The starting design was a nanobody against a MoaD/ThiS family protein from a Verrucomicrobiae bacterium. Each change in binding described here is a prediction, and each structure a model, with nothing measured.

Target sequence: MPQVTFSYTGQLANAAGTPEETLDLAEGALLRAALDDLASRYDGRWREMIFDDGGNVRSTVLIVLDGEQATGDKNAISLDGVRTVMLMTPIAGG

Starting nanobody, numbered sequentially rather than by an antibody scheme: QVQLQESGGGLVQAGGSLRLSCAASGSTSTPEYMGWYRQAPGKQREFVAISVKGLLLYAGSVKGRFTISRDNAKNTVYLQMNSLEPEDTAVYYCNVYVDDGDYWGQGTQVTVSA

This is the structural model for those sequences.
């Protein structure tokens, strides 16, 4: 199975208790599916930093795939061929 | 306490250049990341450029035109903005993560006229 390494920055690393972790994902997996899996592993703080109250990925979350920022619909991003995902979510002001 | 000082904004004609600076003071360690976001009227704040964990990352709309750099001795991040377009008009905000805190500058206006 393809392995994808997720790395975390700032407070997100603290919420995960690790600066990075590796997931075994199905070929062609979507980023959204991986984020849902990761959210199920942690208590609510990690999830709250990534998802808003409506269950959407927050607009302030920066997603970096193999060193390049992913753009567009975050629910449609494919991880096919991707080796690394860095997630960054600065704490939004008010 | 950590404080951010932003400078370098202003009014410029299309095709022109500006350089933004943001100095972080009062921290006990080197920032994990320093970068820039921007917000135009009626839009959400959007990513521009960031220096994080040895990587320099850019939004696609500014890649090739903007350059981010850091001076870690001064805890200062710079954004060199070249070939400015009217669509770059926004308030630019410095963002810094240091000493387990996320900090935002007050914002500096950049206005690009046709």
């Amino acid at each position: 199975m393809p392995q994808v390494t997720f790395s975390y920055t700032g407070q997100l690393a603290n919420a995960a208790g690790t600066p990075e972790e590796t997931l075994d994902l199905a070929e062609g997996a979507l980023l959204r599916a991986a984020l849902d899996d990761l959210a199920s592993r942690y208590d609510g703080r990690w999830r709250e930093m990534i998802f808003d109250d409506g269950g959407n990925v927050r607009s302030t979350v920066l997603i970096v795939l193999d060193g390049e920022q992913a753009t567009g619909d975050k629910n449609a991003i494919s991880l096919d061929g991707v080796r690394t995902v860095m997630l960054m979510t600065p704490i939004a002001g008010g | 306490q950590v404080q951010l000082q932003e400078s370098g904004g202003g009014l410029v004609q299309a095709g022109g250049s500006l350089r933004l600076s943001c100095a972080a003071s009062g921290s006990t360690s080197t920032p994990e990341y320093m970068g820039w976001y921007r917000q135009a009227p009626g839009k959400q704040r959007e990513f521009v450029a960031i220096s994080v964990k040895g990587l320099l990352l850019y939004a696609g709309s500014v890649k090739g035109r903007f350059t981010i750099s850091r001076d870690n001795a001064k805890n200062t991040v710079y954004l060199q903005m070249n070939s400015l377009e009217p669509e770059d008009t926004a308030v630019y905000y410095c963002n810094v993560y240091v000493d387990d805190g996320d900090y935002w500058g007050q914002g500096t206006q950049v206005t690009v006229s046709a």

The nanobody lay across the target's strands and C-terminal tail. Its Glu32 and Tyr33 in CDR1 and Lys53 in CDR2 gathered around target Thr9, while CDR2 residues Ile50, Val52 and Leu57 covered target Met88, Met86 and Val64. In CDR3, Tyr97 and Asp100 met target Gln11. Binder Tyr37, Asp102 and Trp104 surrounded target Pro90, the latter two also hydrogen bonding to the backbone of target Ile91. This design was the first reference, and each round mutated the reference then current.

Round 1 combined A59T in CDR2 with Y97T in CDR3, and predicted affinity fell sharply. Binder Ala59 had only grazed target Gln69, whereas Tyr97 had rested on target Gly10 and Gln11. The variant had no reliable pose, so losing the ring's broad surface is only a plausible cause. Neither mutation was kept.

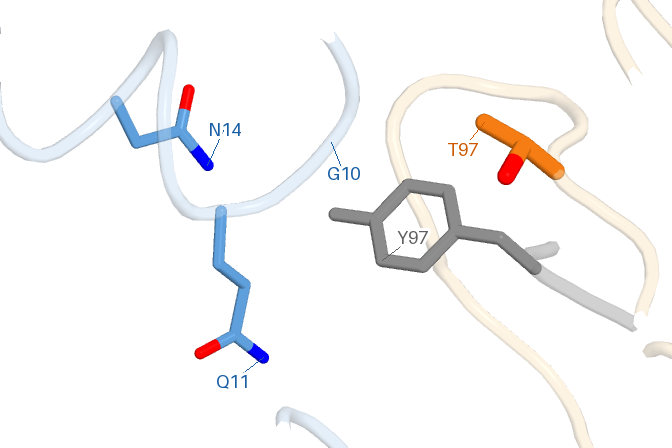
Y97T near target Gly10, Gln11 and Asn14, with the old side chain gray, the new one orange and target residues blue. Each close-up shows one of several predicted models, with close polar atoms joined by dashes; the discussion ignores those that don't recur across predictions.

Round 2 paired L57I with Y97W and was predicted to be advantageous. Binder Ile57 still touched target Val64, and Trp97 covered target Gly10 and Gln11 with a larger ring. Hydrogen bonds appeared from binder Lys53 to target Ser7 and from binder Asp100 to target Asn14, suggesting better seating. Both mutations entered the reference.

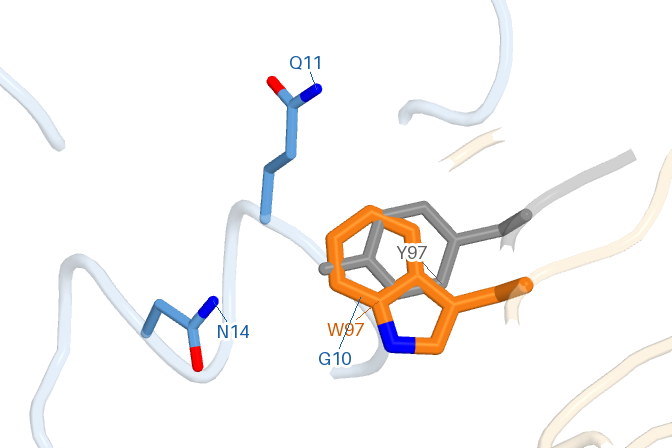
Y97W beside target Gly10, Gln11 and Asn14.

In round 3, I57F and W97Y were expected to reduce affinity. Binder Phe57 spread beyond target Val64 to Leu62 and Met86, while Tyr97 retained the Gly10 and Gln11 contacts. Despite gains elsewhere, binder Val52 left target Met86, and Lys53 lost its hydrogen bonds to target Ser7 and the Tyr8 backbone. The bulkier Phe57 may have displaced its CDR2 neighbours. The reference stood.

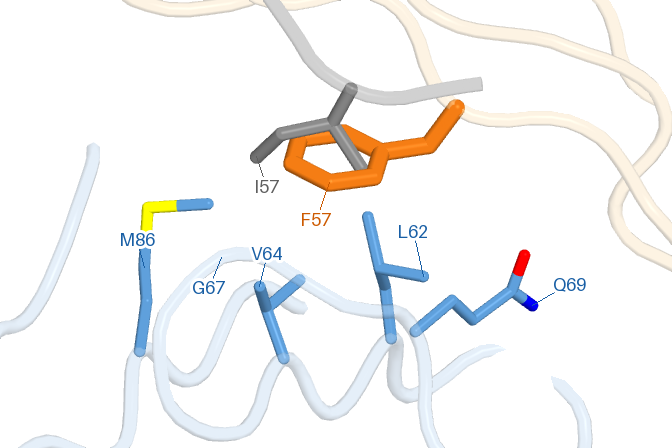
I57F among target Leu62, Val64, Gly67, Gln69 and Met86.

Round 4 brought N95F and D100H into CDR3, and predicted affinity dropped. Binder Phe95 packed against target Pro90, which Asn95 had only brushed. However, His100 gave up the aspartate's hydrogen bond to target Asn14, and binder Glu32 lost target Thr9 and Gly10. The added packing apparently did not repay these losses, and the pair was discarded.

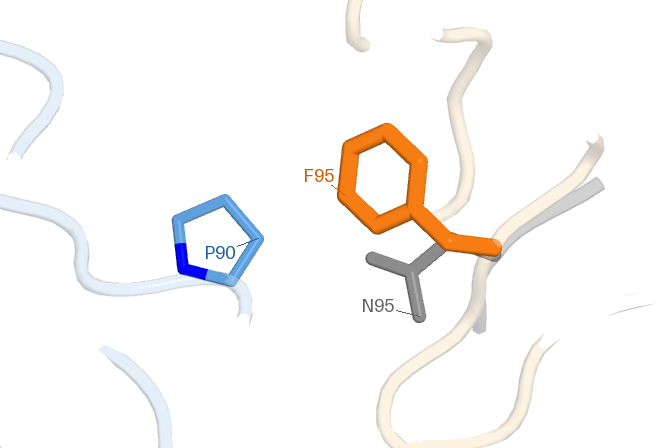
N95F next to target Pro90.

V52I and D100Y, in round 5, were predicted to be highly damaging. Binder Val52 had sat on target Met86 and Met88, and the longer isoleucine traded Met88 for Thr9, which binder Glu32 stopped touching. Tyr100 found no lasting partner to replace target Asn14. Either crowding near Thr9 or the missing hydrogen bond could be responsible. The reference was unchanged.

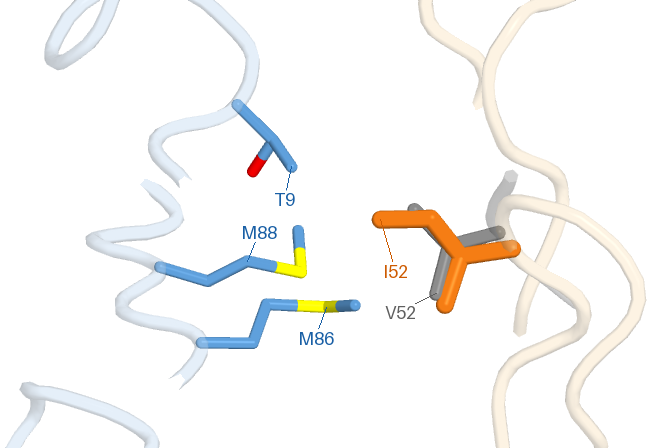
V52I with target Thr9, Met86 and Met88.

Round 6 introduced I50T and A59N in CDR2, which were expected to enhance affinity. Binder Thr50 stayed on target Met88, and Asn59, like the alanine, scarcely reached target Gln69. The gains lay elsewhere: binder Ile57 met target Gly67, and Asn95 and Asp102 packed on target Pro90. A smaller residue at 50 may have let the surfaces settle closer, though it was not tested alone. This variant became the reference.

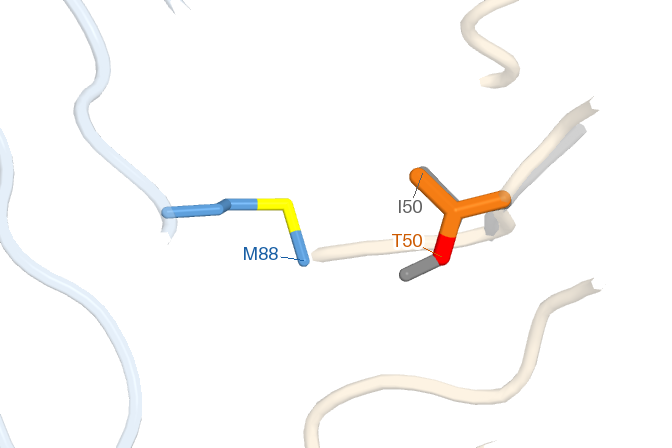
I50T against target Met88.

With N59H and N95Y in round 7, predicted affinity fell steeply. Binder Asn59 had been peripheral, near target Gln69, but Asn95 now lay against target Pro90, where a tyrosine might not fit. No dependable pose emerged to confirm this, and both mutations were dropped.

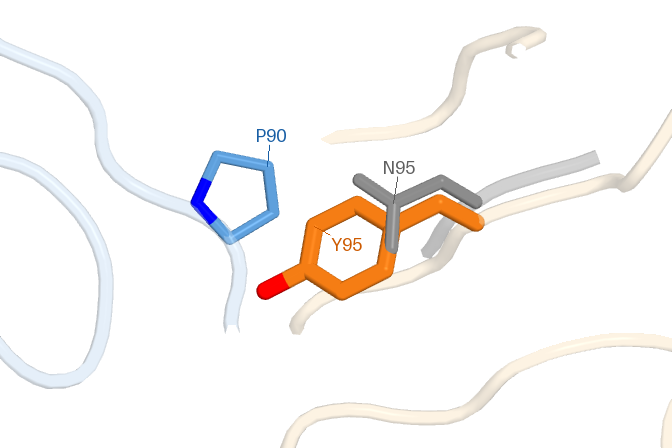
N95Y beside target Pro90.

Round 8 replaced the CDR3 aspartates through D100S and D102M, a combination expected to reduce affinity greatly. Binder Ser100 lost the link to target Asn14. Met102 lay along target Pro90, Ile91 and Ala92 but could not reproduce the carboxylate's hydrogen bond to the Ile91 backbone. Binder Ile57 and Asn95 also lost contacts. Nonpolar surface seemed a poor substitute for these polar anchors, and the reference held.

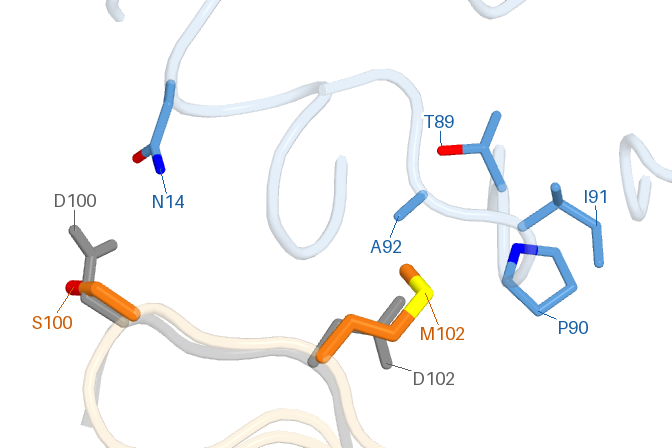
D102M and D100S with target Asn14, Thr89, Pro90, Ile91 and Ala92.

In round 9, E32H and I57F were predicted to be severely damaging. The nanobody adopted a different pose. Binder Glu32 had touched target Thr9 and hydrogen bonded to the Gly10 backbone, whereas His32 sat by target Pro19 and Glu20. Binder Phe57 kept target Val64 but exchanged Gly67 for Met86. The glutamate may have helped fix the orientation. Neither mutation was retained.

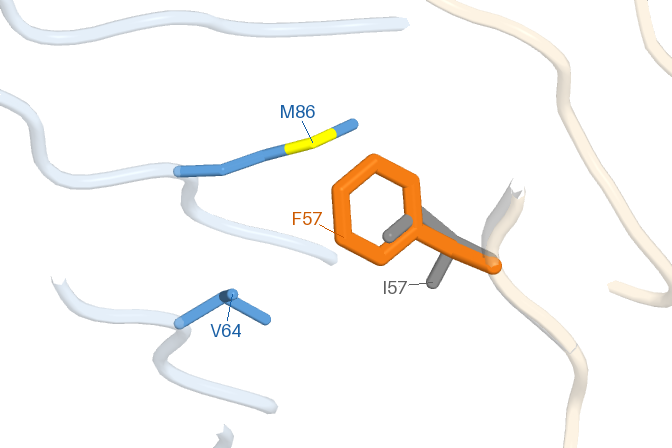
I57F near target Val64 and Met86, with the old binder laid onto the new pose.

Round 10 made V52Y and Y58W in CDR2, and predicted affinity plunged. Binder Val52 had nestled against target Met86 and Met88, while Tyr58 only skimmed target Gln69. The variant could not be placed with confidence, perhaps because a ring overfilled the valine's space. It was set aside.

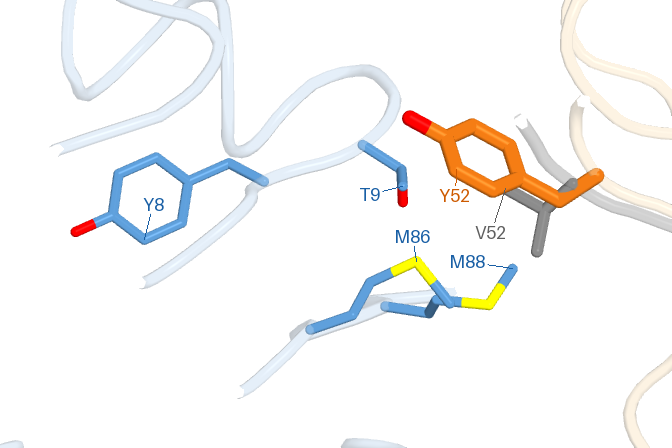
V52Y among target Tyr8, Thr9, Met86 and Met88.

I57F returned with W97E in round 11, and the pair was expected to reduce affinity markedly. Binder Ile57 had covered target Val64 and Gly67, and Trp97 target Gly10 and Gln11, but no credible pose remained. Glutamate would swap a flat surface for a charge near the binder's aspartates, though Phe57 may share the blame. The reference stayed.

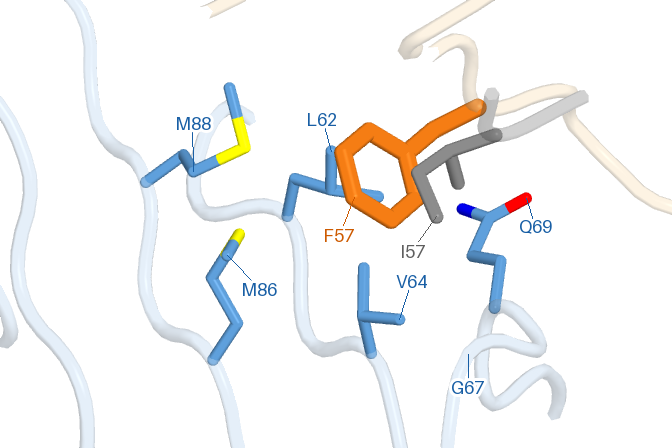
I57F with target Leu62, Val64, Gly67, Gln69, Met86 and Met88.

Round 12 combined W97F and G101N in CDR3, and predicted affinity rose. Binder Phe97 kept a ring on target Gly10 and Gln11, and Asn101 lightly touched Gln11, where glycine had made no stable contact. Binder Asp100 gained a backbone hydrogen bond to Gln11, while Lys53 left target Met86. A compact ring or a less flexible loop may have helped CDR3 settle. Both mutations were carried forward.

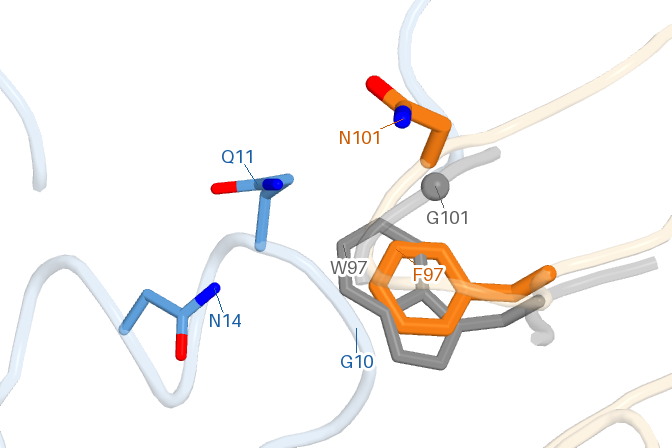
W97F and G101N beside target Gly10, Gln11 and Asn14.

Round 13 altered CDR1 with E32D and Y33H, which were predicted to be strongly damaging. Binder Asp32 kept the charge but lost target Thr9 and Gly10, probably for lack of reach. His33 retained only target Met88, whereas tyrosine had also spanned Thr9 and Pro90, and binder Asp102 stopped packing on target Ile91. The pair was rejected.

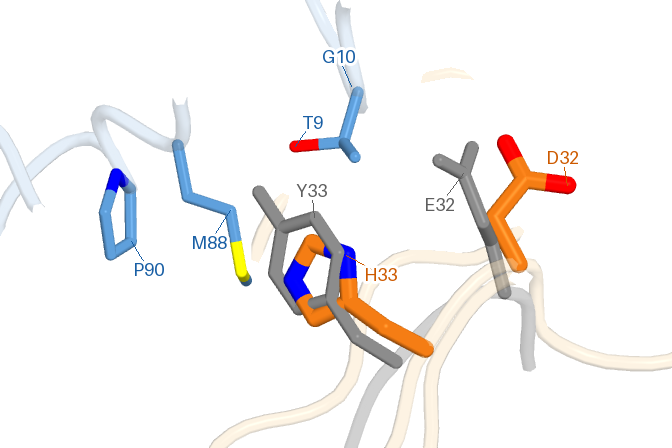
Y33H and E32D with target Thr9, Gly10, Met88 and Pro90.

For T50K and N95F in round 14, predicted affinity fell a long way. Binder Thr50 and Asn95 had fitted against target Met88 and Pro90, respectively, and the variant had no trustworthy pose. Burying a long, charged lysine against methionine would probably be costly, and Phe95 added bulk. The reference was kept.

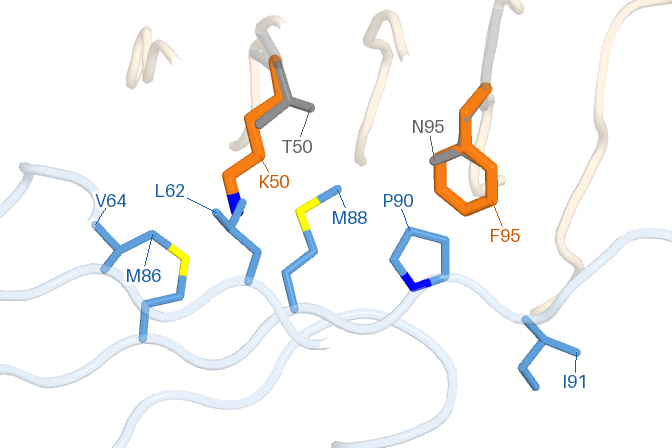
T50K and N95F laid onto the earlier design's pose, with target Leu62, Val64, Met86, Met88, Pro90 and Ile91.

In round 15, V52P and F97Y were expected to reduce affinity. Binder Pro52 preserved contact with target Met86 and Met88, but Tyr97 held only target Gly10, losing Gln11. Binder Lys53, Ile57 and Asp100 lost their links to target Ser7, Gly67 and Asn14, respectively. Proline's rigid backbone or the added hydroxyl may have shifted the loops. Neither mutation was adopted.

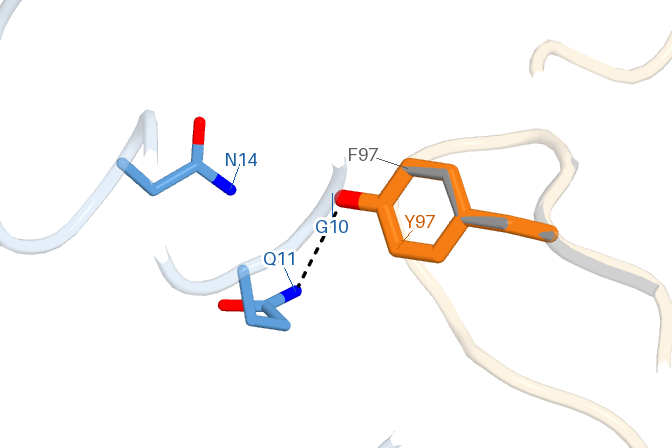
F97Y near target Gly10, Gln11 and Asn14.

Round 16 paired K53G with I57R and was predicted to be very damaging. Glycine removed binder Lys53's hydrogen bonds to target Ser7 and the Tyr8 backbone, along with its packing on Thr9. In a changed pose, binder Arg57 lay on target Thr18 and Pro19 instead of Val64 and Gly67. CDR2 had apparently lost both its polar anchor and its nonpolar fit, and the reference remained.

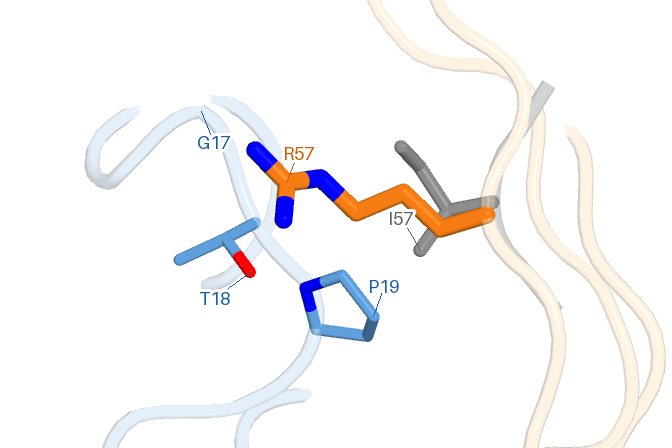
I57R with target Gly17, Thr18 and Pro19, the old binder laid onto the new pose.

The best design was the round 12 reference, carrying I50T, L57I, A59N, Y97F and G101N. Its predicted affinity was far above that of the start, and its interface was confidently modelled, including a hydrogen bond from framework Gln44 to target Ser59 and a salt bridge from framework Lys63 to target Glu68.

Its sequence: QVQLQESGGGLVQAGGSLRLSCAASGSTSTPEYMGWYRQAPGKQREFVATSVKGLLIYNGSVKGRFTISRDNAKNTVYLQMNSLEPEDTAVYYCNVFVDDNDYWGQGTQVTVSA

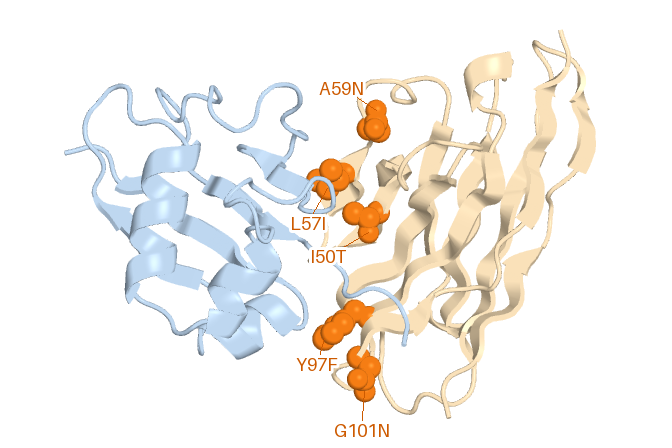
The final complex, with the target pale blue, the binder pale orange and side chains differing from the start as orange spheres.

Because mutations came in pairs, preferences at single positions remain inferences. The predictions favor modest, uncharged side chains over target Val64, Met86 and Met88, namely binder Thr50, Val52 and Ile57, with Tyr33 spanning target Thr9 to Pro90. Target Gly10 and Gln11 suited an aromatic ring at binder position 97, phenylalanine in the best design. Target Pro90 suited a small Asn95 alongside framework Tyr37 and Trp104.

Around this packing, the predictions favor polar partners of the right length: binder Glu32 for the target's Gly10 backbone, Lys53 for Ser7 and the Tyr8 backbone, Asp100 for Gln11 and Asn14, and Asp102 with Trp104 for the Ile91 backbone. They argue against rings at binder positions 52, 57 and 95, charges at 50, 57 and 97, and trading those hydrogen bonds for extra nonpolar contact.